# Side-chain substitutions in a minibinder against a catechol 2,3-dioxygenase-like enzyme

The target is a catechol 2,3-dioxygenase-like lactoylglutathione lyase family enzyme.

Target sequence: MPGISVRYIVDDVDAAVEFYTQHLGFSVAFRPAPGFAILTRDGFRLLVSGMTGPGGAPQAMPDGRKPEPGGWNRIQIEVADLETEVAALRQAGARFRNEIVQGMGGKQILLEDPAGNPIELFEAPKK

Starting binder sequence: GKIRKATVDLSAYPKYKKVEIEVEQSTYIDKDGNERLQYRLIFDFYKKDSPTPVLLLRKTYPEDELLEILPYAPSDLRDAIEKIIKELE

The predicted pose of the binder on its target:
Amino acid sequence: MPGISVRYIVDDVDAAVEFYTQHLGFSVAFRPAPGFAILTRDGFRLLVSGMTGPGGAPQAMPDGRKPEPGGWNRIQIEVADLETEVAALRQAGARFRNEIVQGMGGKQILLEDPAGNPIELFEAPKK
Amino acid sequence: GKIRKATVDLSAYPKYKKVEIEVEQSTYIDKDGNERLQYRLIFDFYKKDSPTPVLLLRKTYPEDELLEILPYAPSDLRDAIEKIIKELE
């Protein structure tokens, strides 16, 4: 059956692969080209595509817009203890867009990958 | 196990010239006790300005898992790996 994956555009595929595998528990499922990798964690597939090279992912749109990292749509990674995870990631030099926010659904923060793509770290309420 | 090699042109990428692919077929025993095929893939990528390759993939795949992910590869690479798999049968 066809599956669902998420694709992130990055400026440096090697740096992205290193980041996701070293800090967020991903593994490299497939690296068929310098500009593309498939990463997996817990059955989830993250496609990491560079901004240059052949294939569809790096190509500009007919109206001239170019694919780029960033934006606000993000993958969400649930964690058991958000403060502990954030402290470890800060120690490792990771960047964040904000501070931990307490909401009705739990705690969250926006982490950035090396290209500036958002990753939501989320801790569910303890009830 | 049986080993085959191929080279795929990457000059379409600005800083790369080729990848050298090695595929080694072997067998393993699955959870149910059945003998199954697996493939170890080794990809050595060569940049245009360096004689030293970068090893970007060294991984062994059960046959079913390899066939599931192979469609995501660029067509030249996919065709090279599929040809090798057929030759190793």
């Amino acid at each position: 059956m066809p599956g669902i994956s998420v694709r992130y555009i990055v400026d440096d595929v090697d740096a992205a692969v290193e980041f996701y595998t070293q800090h967020l528990g991903f593994s490299v499922a497939f690296r068929p080209a310098p500009g593309f990798a498939i990463l997996t964690r817990d059955g989830f597939r993250l496609l990491v595509s560079g901004m240059t090279g052949p294939g569809g992912a790096p190509q500009a749109m007919p109206d001239g817009r170019k694919p780029e990292p960033g934006g606000w749509n993000r993958i969400q990674i649930e964690v058991a203890d958000l403060e502990t995870e954030v402290a470890a990631l800060r120690q490792a030099g990771a960047r964040f867009r904000n501070e931990i926010v307490q909401g009705m659904g739990g705690k969250q923060i926006l982490l950035e990958d090396p290209a500036g793509n958002p990753i939501e770290l989320f801790e569910a309420p303890k009830k | 196990g049986k080993i085959r090699k191929a080279t795929v042109d990457l000059s379409a990428y600005p800083k790369y010239k080729k990848v050298e692919i090695e595929v080694e077929q072997s067998t393993y025993i699955d959870k149910d006790g059945n003998e199954r095929l697996q493939y170890r893939l080794i990809f050595d990528f060569y940049k245009k300005d360096s004689p030293t390759p970068v090893l970007l993939l060294r991984k062994t795949y059960p046959e079913d898992e390899l066939l599931e992910i192979l469609p995501y590869a660029p067509s030249d690479l996919r065709d090279a790996i599929e040809k090798i798999i057929k030759e190793l049968e």

All structures and outcomes here are computed predictions, and real binding may differ.

## Y72F and A73D

With Y72F and A73D in the binder, the modelled interaction gets much weaker. Y72, on helix 1, originally lies against target F36 and I38 and hydrogen-bonds to target R45, while neighbouring A73 meets target F30 and P32. The mutant cannot be placed reliably. Losing the hydroxyl, putting a charge beside nonpolar rings, or both could be responsible.

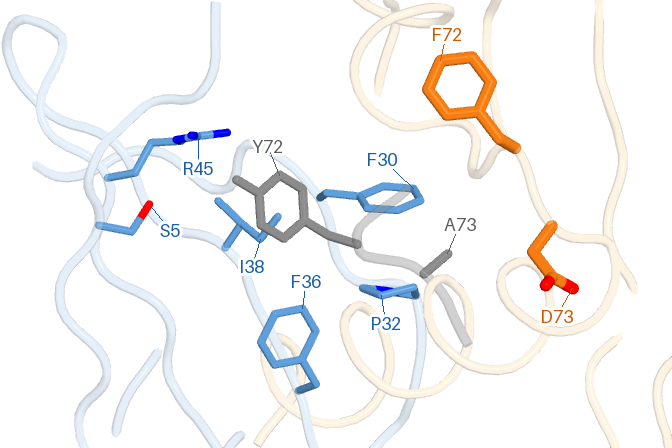
Y72F and A73D overlaid on the earlier pose, with old side chains gray, new ones orange and target residues, including F30, P32 and R45, blue. Here and below, any dashes link polar atoms that lie close in one sampled model; the text goes by what most predictions agree on, which may be fewer bonds.

## L56R, K59I, Y72R and A73P

These four substitutions greatly weaken the modelled interaction, leaving no dependable binding geometry. Arginines replace binder L56, which rests against target R31, and Y72, the partner of target R45, so like charges may repel at both sites. The effects of proline at 73 and of replacing the peripheral K59 cannot be separated out.

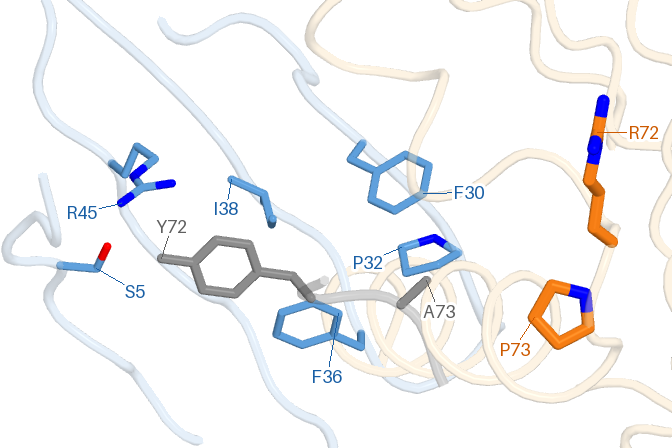
Y72R and A73P overlaid on the earlier pose, near target F30, P32, F36 and R45.

## F43W and Y72V

Pairing F43W with Y72V makes the modelled interaction weaker and its geometry uncertain. Binder F43, on strand 3, contacts target F30, R31 and P32, where tryptophan may be too bulky. Valine at 72 lacks tyrosine's hydroxyl and probably its reach toward target F36 and I38.

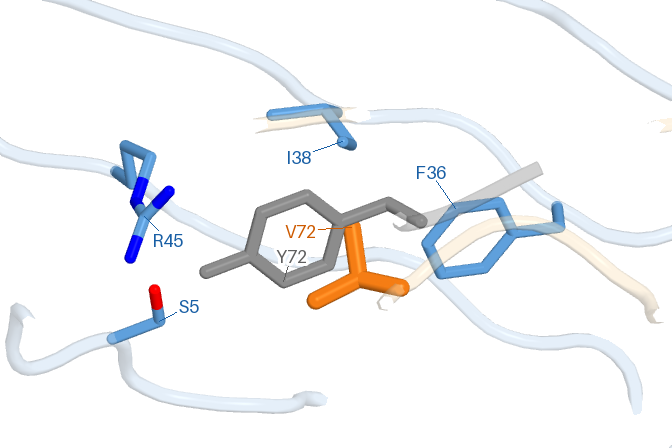
Y72V beside target F36, I38 and R45.

## F43D and L77G

A far weaker modelled interaction follows from F43D and L77G, with no reliable placement. Binder F43 and L77 both cover target P32, so the pair removes nonpolar surface around one ring. Aspartate would be costly to bury, and glycine may also loosen helix 2.

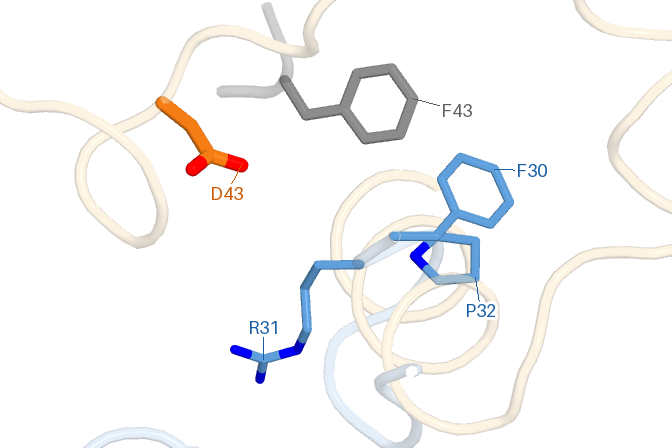
F43D overlaid on the earlier pose, beside target F30, R31 and P32.

## L57W and L70F

L57W with L70F leaves the modelled interaction essentially unchanged, and the starting binder remains the best design so far. On strand 4, L57 contacts target F30, whereas tryptophan spans target V28 through R31. Position 70 only grazes target F30 with either side chain. Binder E68 gains a salt bridge to target R45, but binder F43 and L56 lose contact with target R31, so gains and losses may cancel.

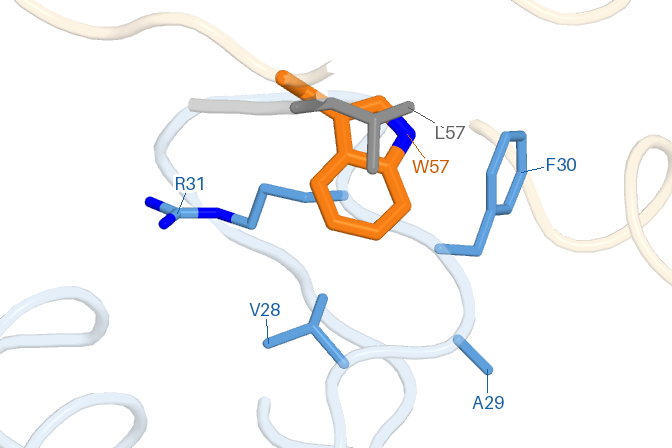
L57W alongside target V28, A29, F30 and R31.

## Y13M, Y61G, A73I and P74I

The modelled interaction weakens sharply in this mutant, whose position is uncertain. Binder Y13 originally touches target A33, P34 and P54, and binder Y61 hydrogen-bonds to the backbone of target A29. Both aromatic side chains go, while two branched isoleucines may crowd the loop facing target P32. No single cause is isolated.

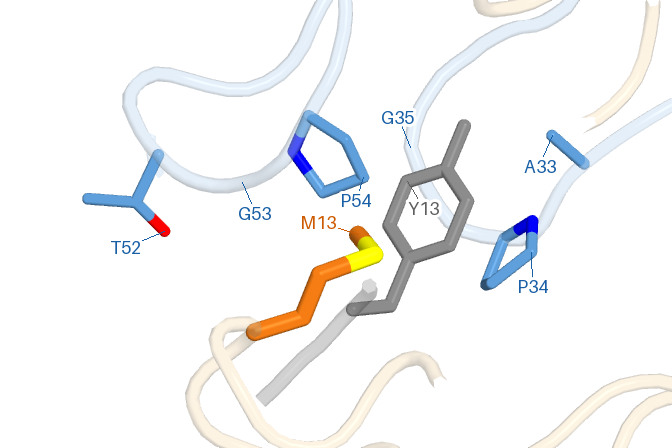
Y13M near target A33, P34 and P54.

## F45I and L57P

Together, F45I and L57P give a weaker modelled interaction without a well-defined complex. Binder F45 normally covers target A33 and P34, and binder L57 meets target F30. Isoleucine offers less flat surface than phenylalanine, and proline, lacking a backbone amide hydrogen, may disrupt strand 4.

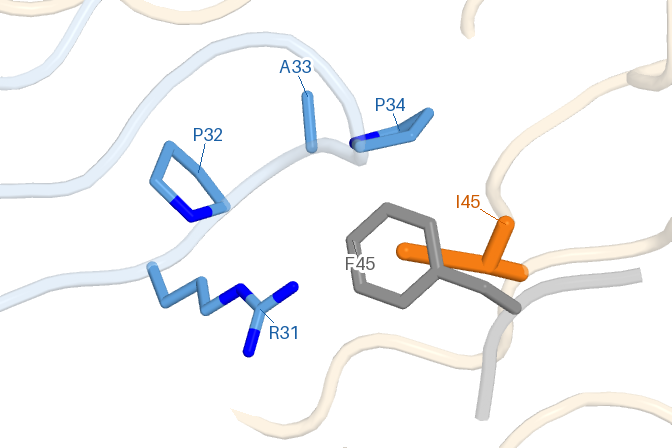
F45I beside target R31, P32, A33 and P34.

## Y13N, L56R, I69R and Y72F

This combination makes the modelled interaction much weaker, and no trustworthy arrangement emerges. Binder I69 lies against target F30 and binder L56 against target R31, so the arginines would face a nonpolar ring and a like charge. Losing the ring at 13 and the hydroxyl at 72 may add to the cost.

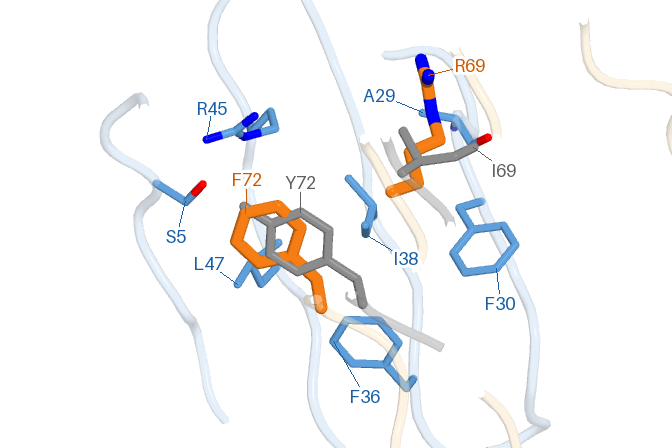
Y72F and I69R near target F30, F36, I38 and R45.

## Y13R, K59I, I69V and Y72Q

Here too the modelled interaction becomes far weaker, with the binder's placement unresolved. Glutamine at 72 can hydrogen-bond but offers no ring to target F36 and I38. Valine shortens the side chain facing target F30, and arginine brings charge toward target P34 and P54. Reduced nonpolar contact is a plausible shared cause.

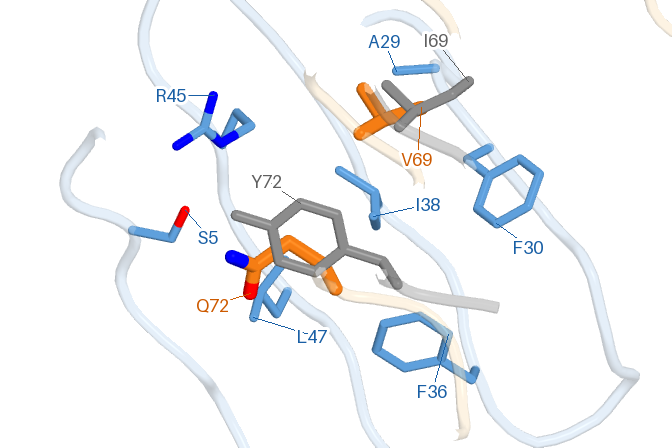
Y72Q and I69V near target F30, F36, I38 and R45.

## V54R and L77W

With V54R and L77W the modelled interaction gets stronger, and this mutant replaces the starting binder as the best design so far. Binder V54, on strand 4, has no consistent partner, but arginine forms a salt bridge with target D14, despite lying near the positive target R31. Tryptophan at 77 keeps the contact with target P32 and adds a hydrogen bond to its backbone. Either addition could explain the gain. The binder also shifts, so that its L56 meets target P34 while its L10, Y13 and Y16 leave that residue.

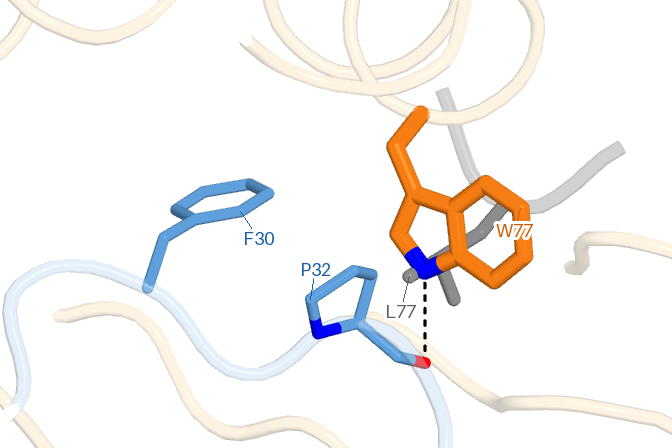
L77W beside target F30 and P32.

## L57P and K59S

Adding L57P and K59S greatly weakens the modelled interaction, and neither is kept. In the shifted arrangement, binder L57 contacts target F30 and R31, and binder K59 contacts target A29. The mutant has no reliable fit, perhaps because proline distorts strand 4 and serine falls short of the target.

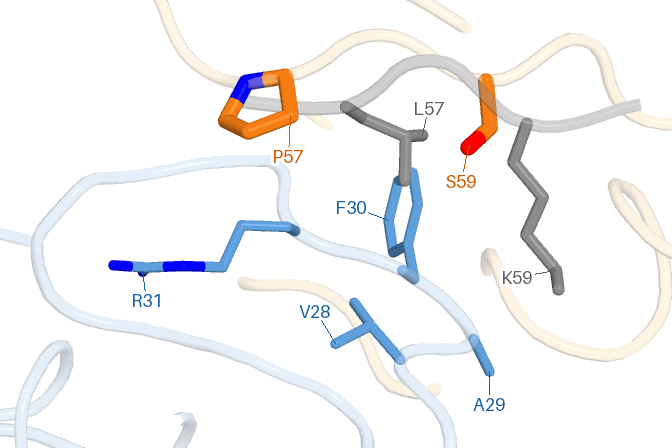
L57P and K59S alongside target V28, A29, F30 and R31.

## F43L, P51S, I69L and W77I

The modelled interaction becomes much stronger with these four substitutions, which join R54 in the best design so far. Binder L43 keeps only target P32 of phenylalanine's partners, and binder L69 keeps only target F30. Isoleucine at 77 loses the hydrogen bond and merely brushes target P32, while position 51 stays out of steady contact.

Elsewhere, binder F45 gains target P32 and A33, and binder Y16 moves from target P54 back to P34. Smaller side chains may let the target loop settle against F45, but the contacts do not readily explain so large a gain.

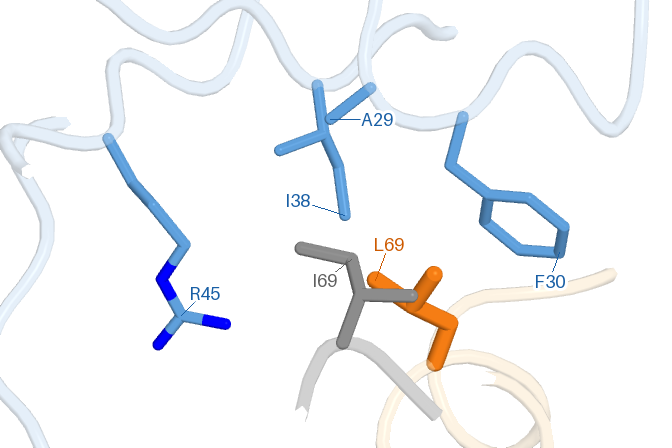
I69L near target A29, F30, I38 and R45.

## Y16R and Y61W

Y16R and Y61W leave the modelled interaction far weaker than that of the best design so far. Arginine still touches target P34 and adds a hydrogen bond to the backbone of target T52. Tryptophan meets target F30 but gives up tyrosine's bond to the backbone of target A29, and binder F45 loses target P32 and A33. These losses apparently outweigh the new contacts.

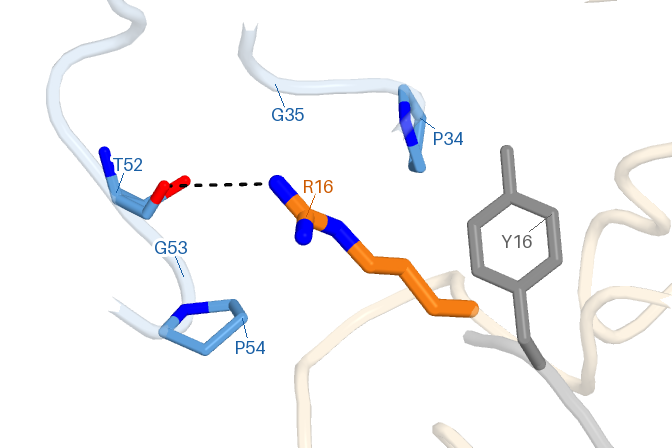
Y16R near target P34, T52 and P54.

## Y72R and A73L

A much weaker modelled interaction results from Y72R and A73L, with no dependable geometry. Binder Y72 spans target F30, F36 and I38 and bonds to target R45, which arginine would probably repel. Leucine may overfill the space that binder A73 occupies against target F30 and P32.

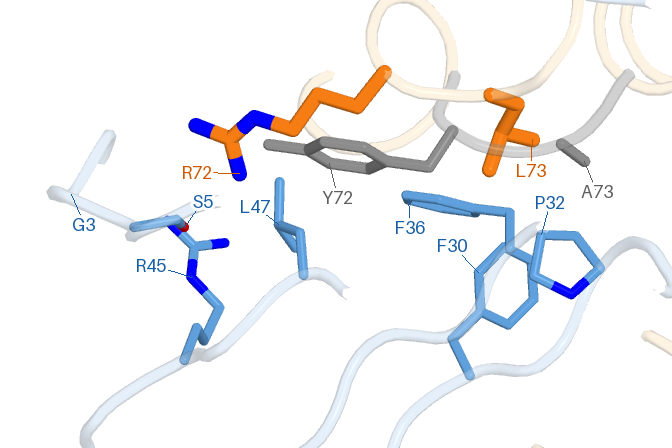
Y72R and A73L near target F30, P32, F36 and R45.

## T27K, R54V, Y72F and I85L

In this mutant the modelled interaction weakens. Valine at 54 loses the salt bridge to target D14. Phenylalanine at 72 still touches target F36, I38 and R45, but loses the hydrogen bond and the contact with target F30. Binder positions 27 and 85 make no consistent target contact, so the changes at 54 and 72 are likelier causes.

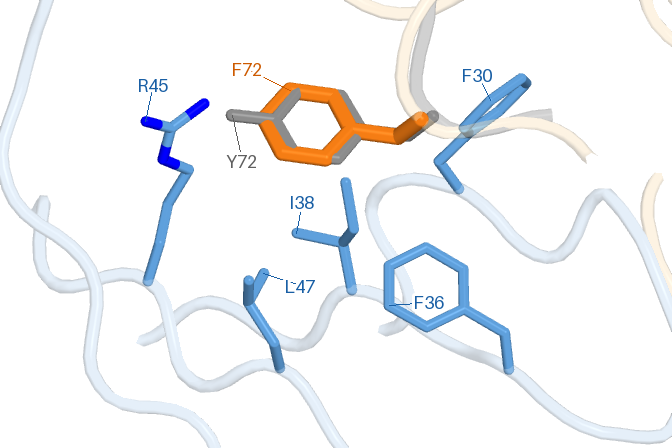
Y72F among target F30, F36, I38 and R45.

## Y16V, K59M, L70I and Y72F

These substitutions also produce a weaker modelled interaction. Binder V16 no longer reaches target P34, and M59 loses lysine's hydrogen bond to the backbone of target V28. Binder F72 picks up target L47 but again forfeits the bond to target R45, while position 70 remains marginal. Any of these losses could contribute.

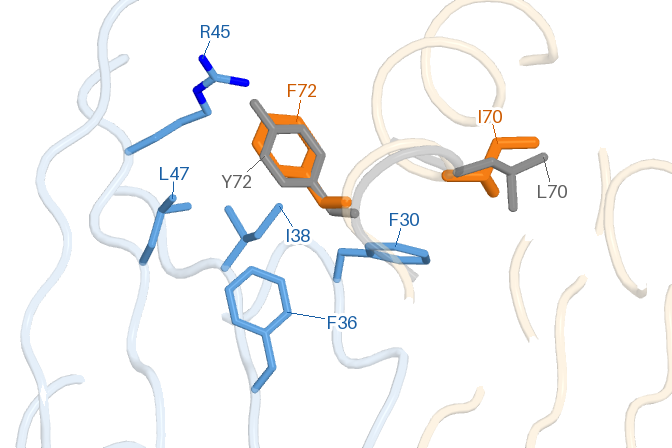
Y72F and L70I near target F30, F36, R45 and L47.

## L69S and L70V

The modelled interaction gets weaker with L69S and L70V. Binder S69 still contacts target F30, V70 still skims it, and binder K59 even gains a hydrogen bond to the backbone of target A29. The contacts alone do not explain the decline, although smaller residues may bury the ring less well or destabilize helix 1.

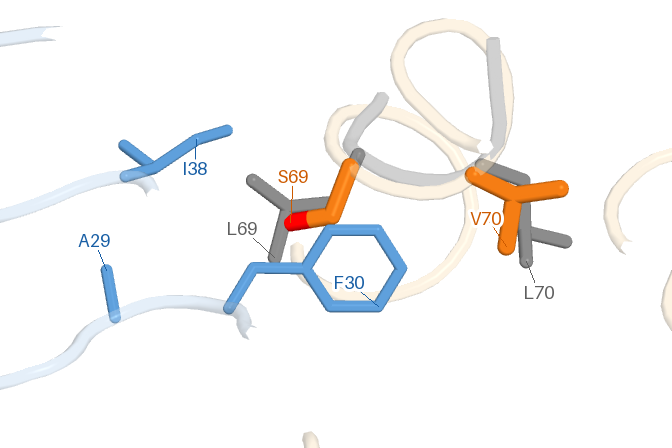
L69S and L70V near target A29, F30 and I38.

## The resulting design

The best design overall carries F43L, P51S, V54R, I69L and L77I, and its modelled interaction is much stronger than the starting binder's, with a confidently predicted interface.

Final binder sequence: GKIRKATVDLSAYPKYKKVEIEVEQSTYIDKDGNERLQYRLILDFYKKDSSTPRLLLRKTYPEDELLELLPYAPSDIRDAIEKIIKELE

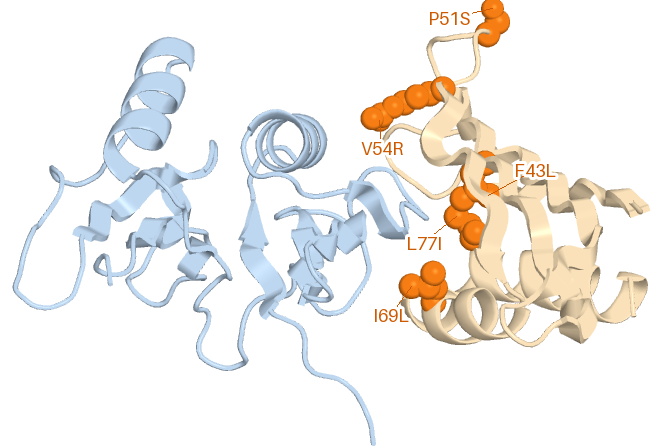
The final complex, with the target pale blue, the binder pale orange and side chains that differ from the start as orange spheres.

## What this target wants from a binder

The predictions favor nonpolar coverage of target F30 through P34, supplied by binder L43, F45, L56, L57, L69, A73 and P74, with tyrosines at 13 and 16 against target P54 and P34. Moderately sized aliphatic residues suit binder positions 43, 69 and 77 as a group.

Around this core, they favor tyrosine at 72, whose ring meets target F30, F36 and I38 and whose hydroxyl can bond to target R45. They also favor arginine at 54 opposite target D14, and lysine at 59 and tyrosine at 61 bonding to the backbone of target V28 and A29.

Predicted binding suffers in mutants with proline at binder position 57, charged or bulkier residues at 73, polar residues at 43 or 69, or arginine at 56 or 72. Every mutant combines substitutions, so these preferences for individual positions remain inferences.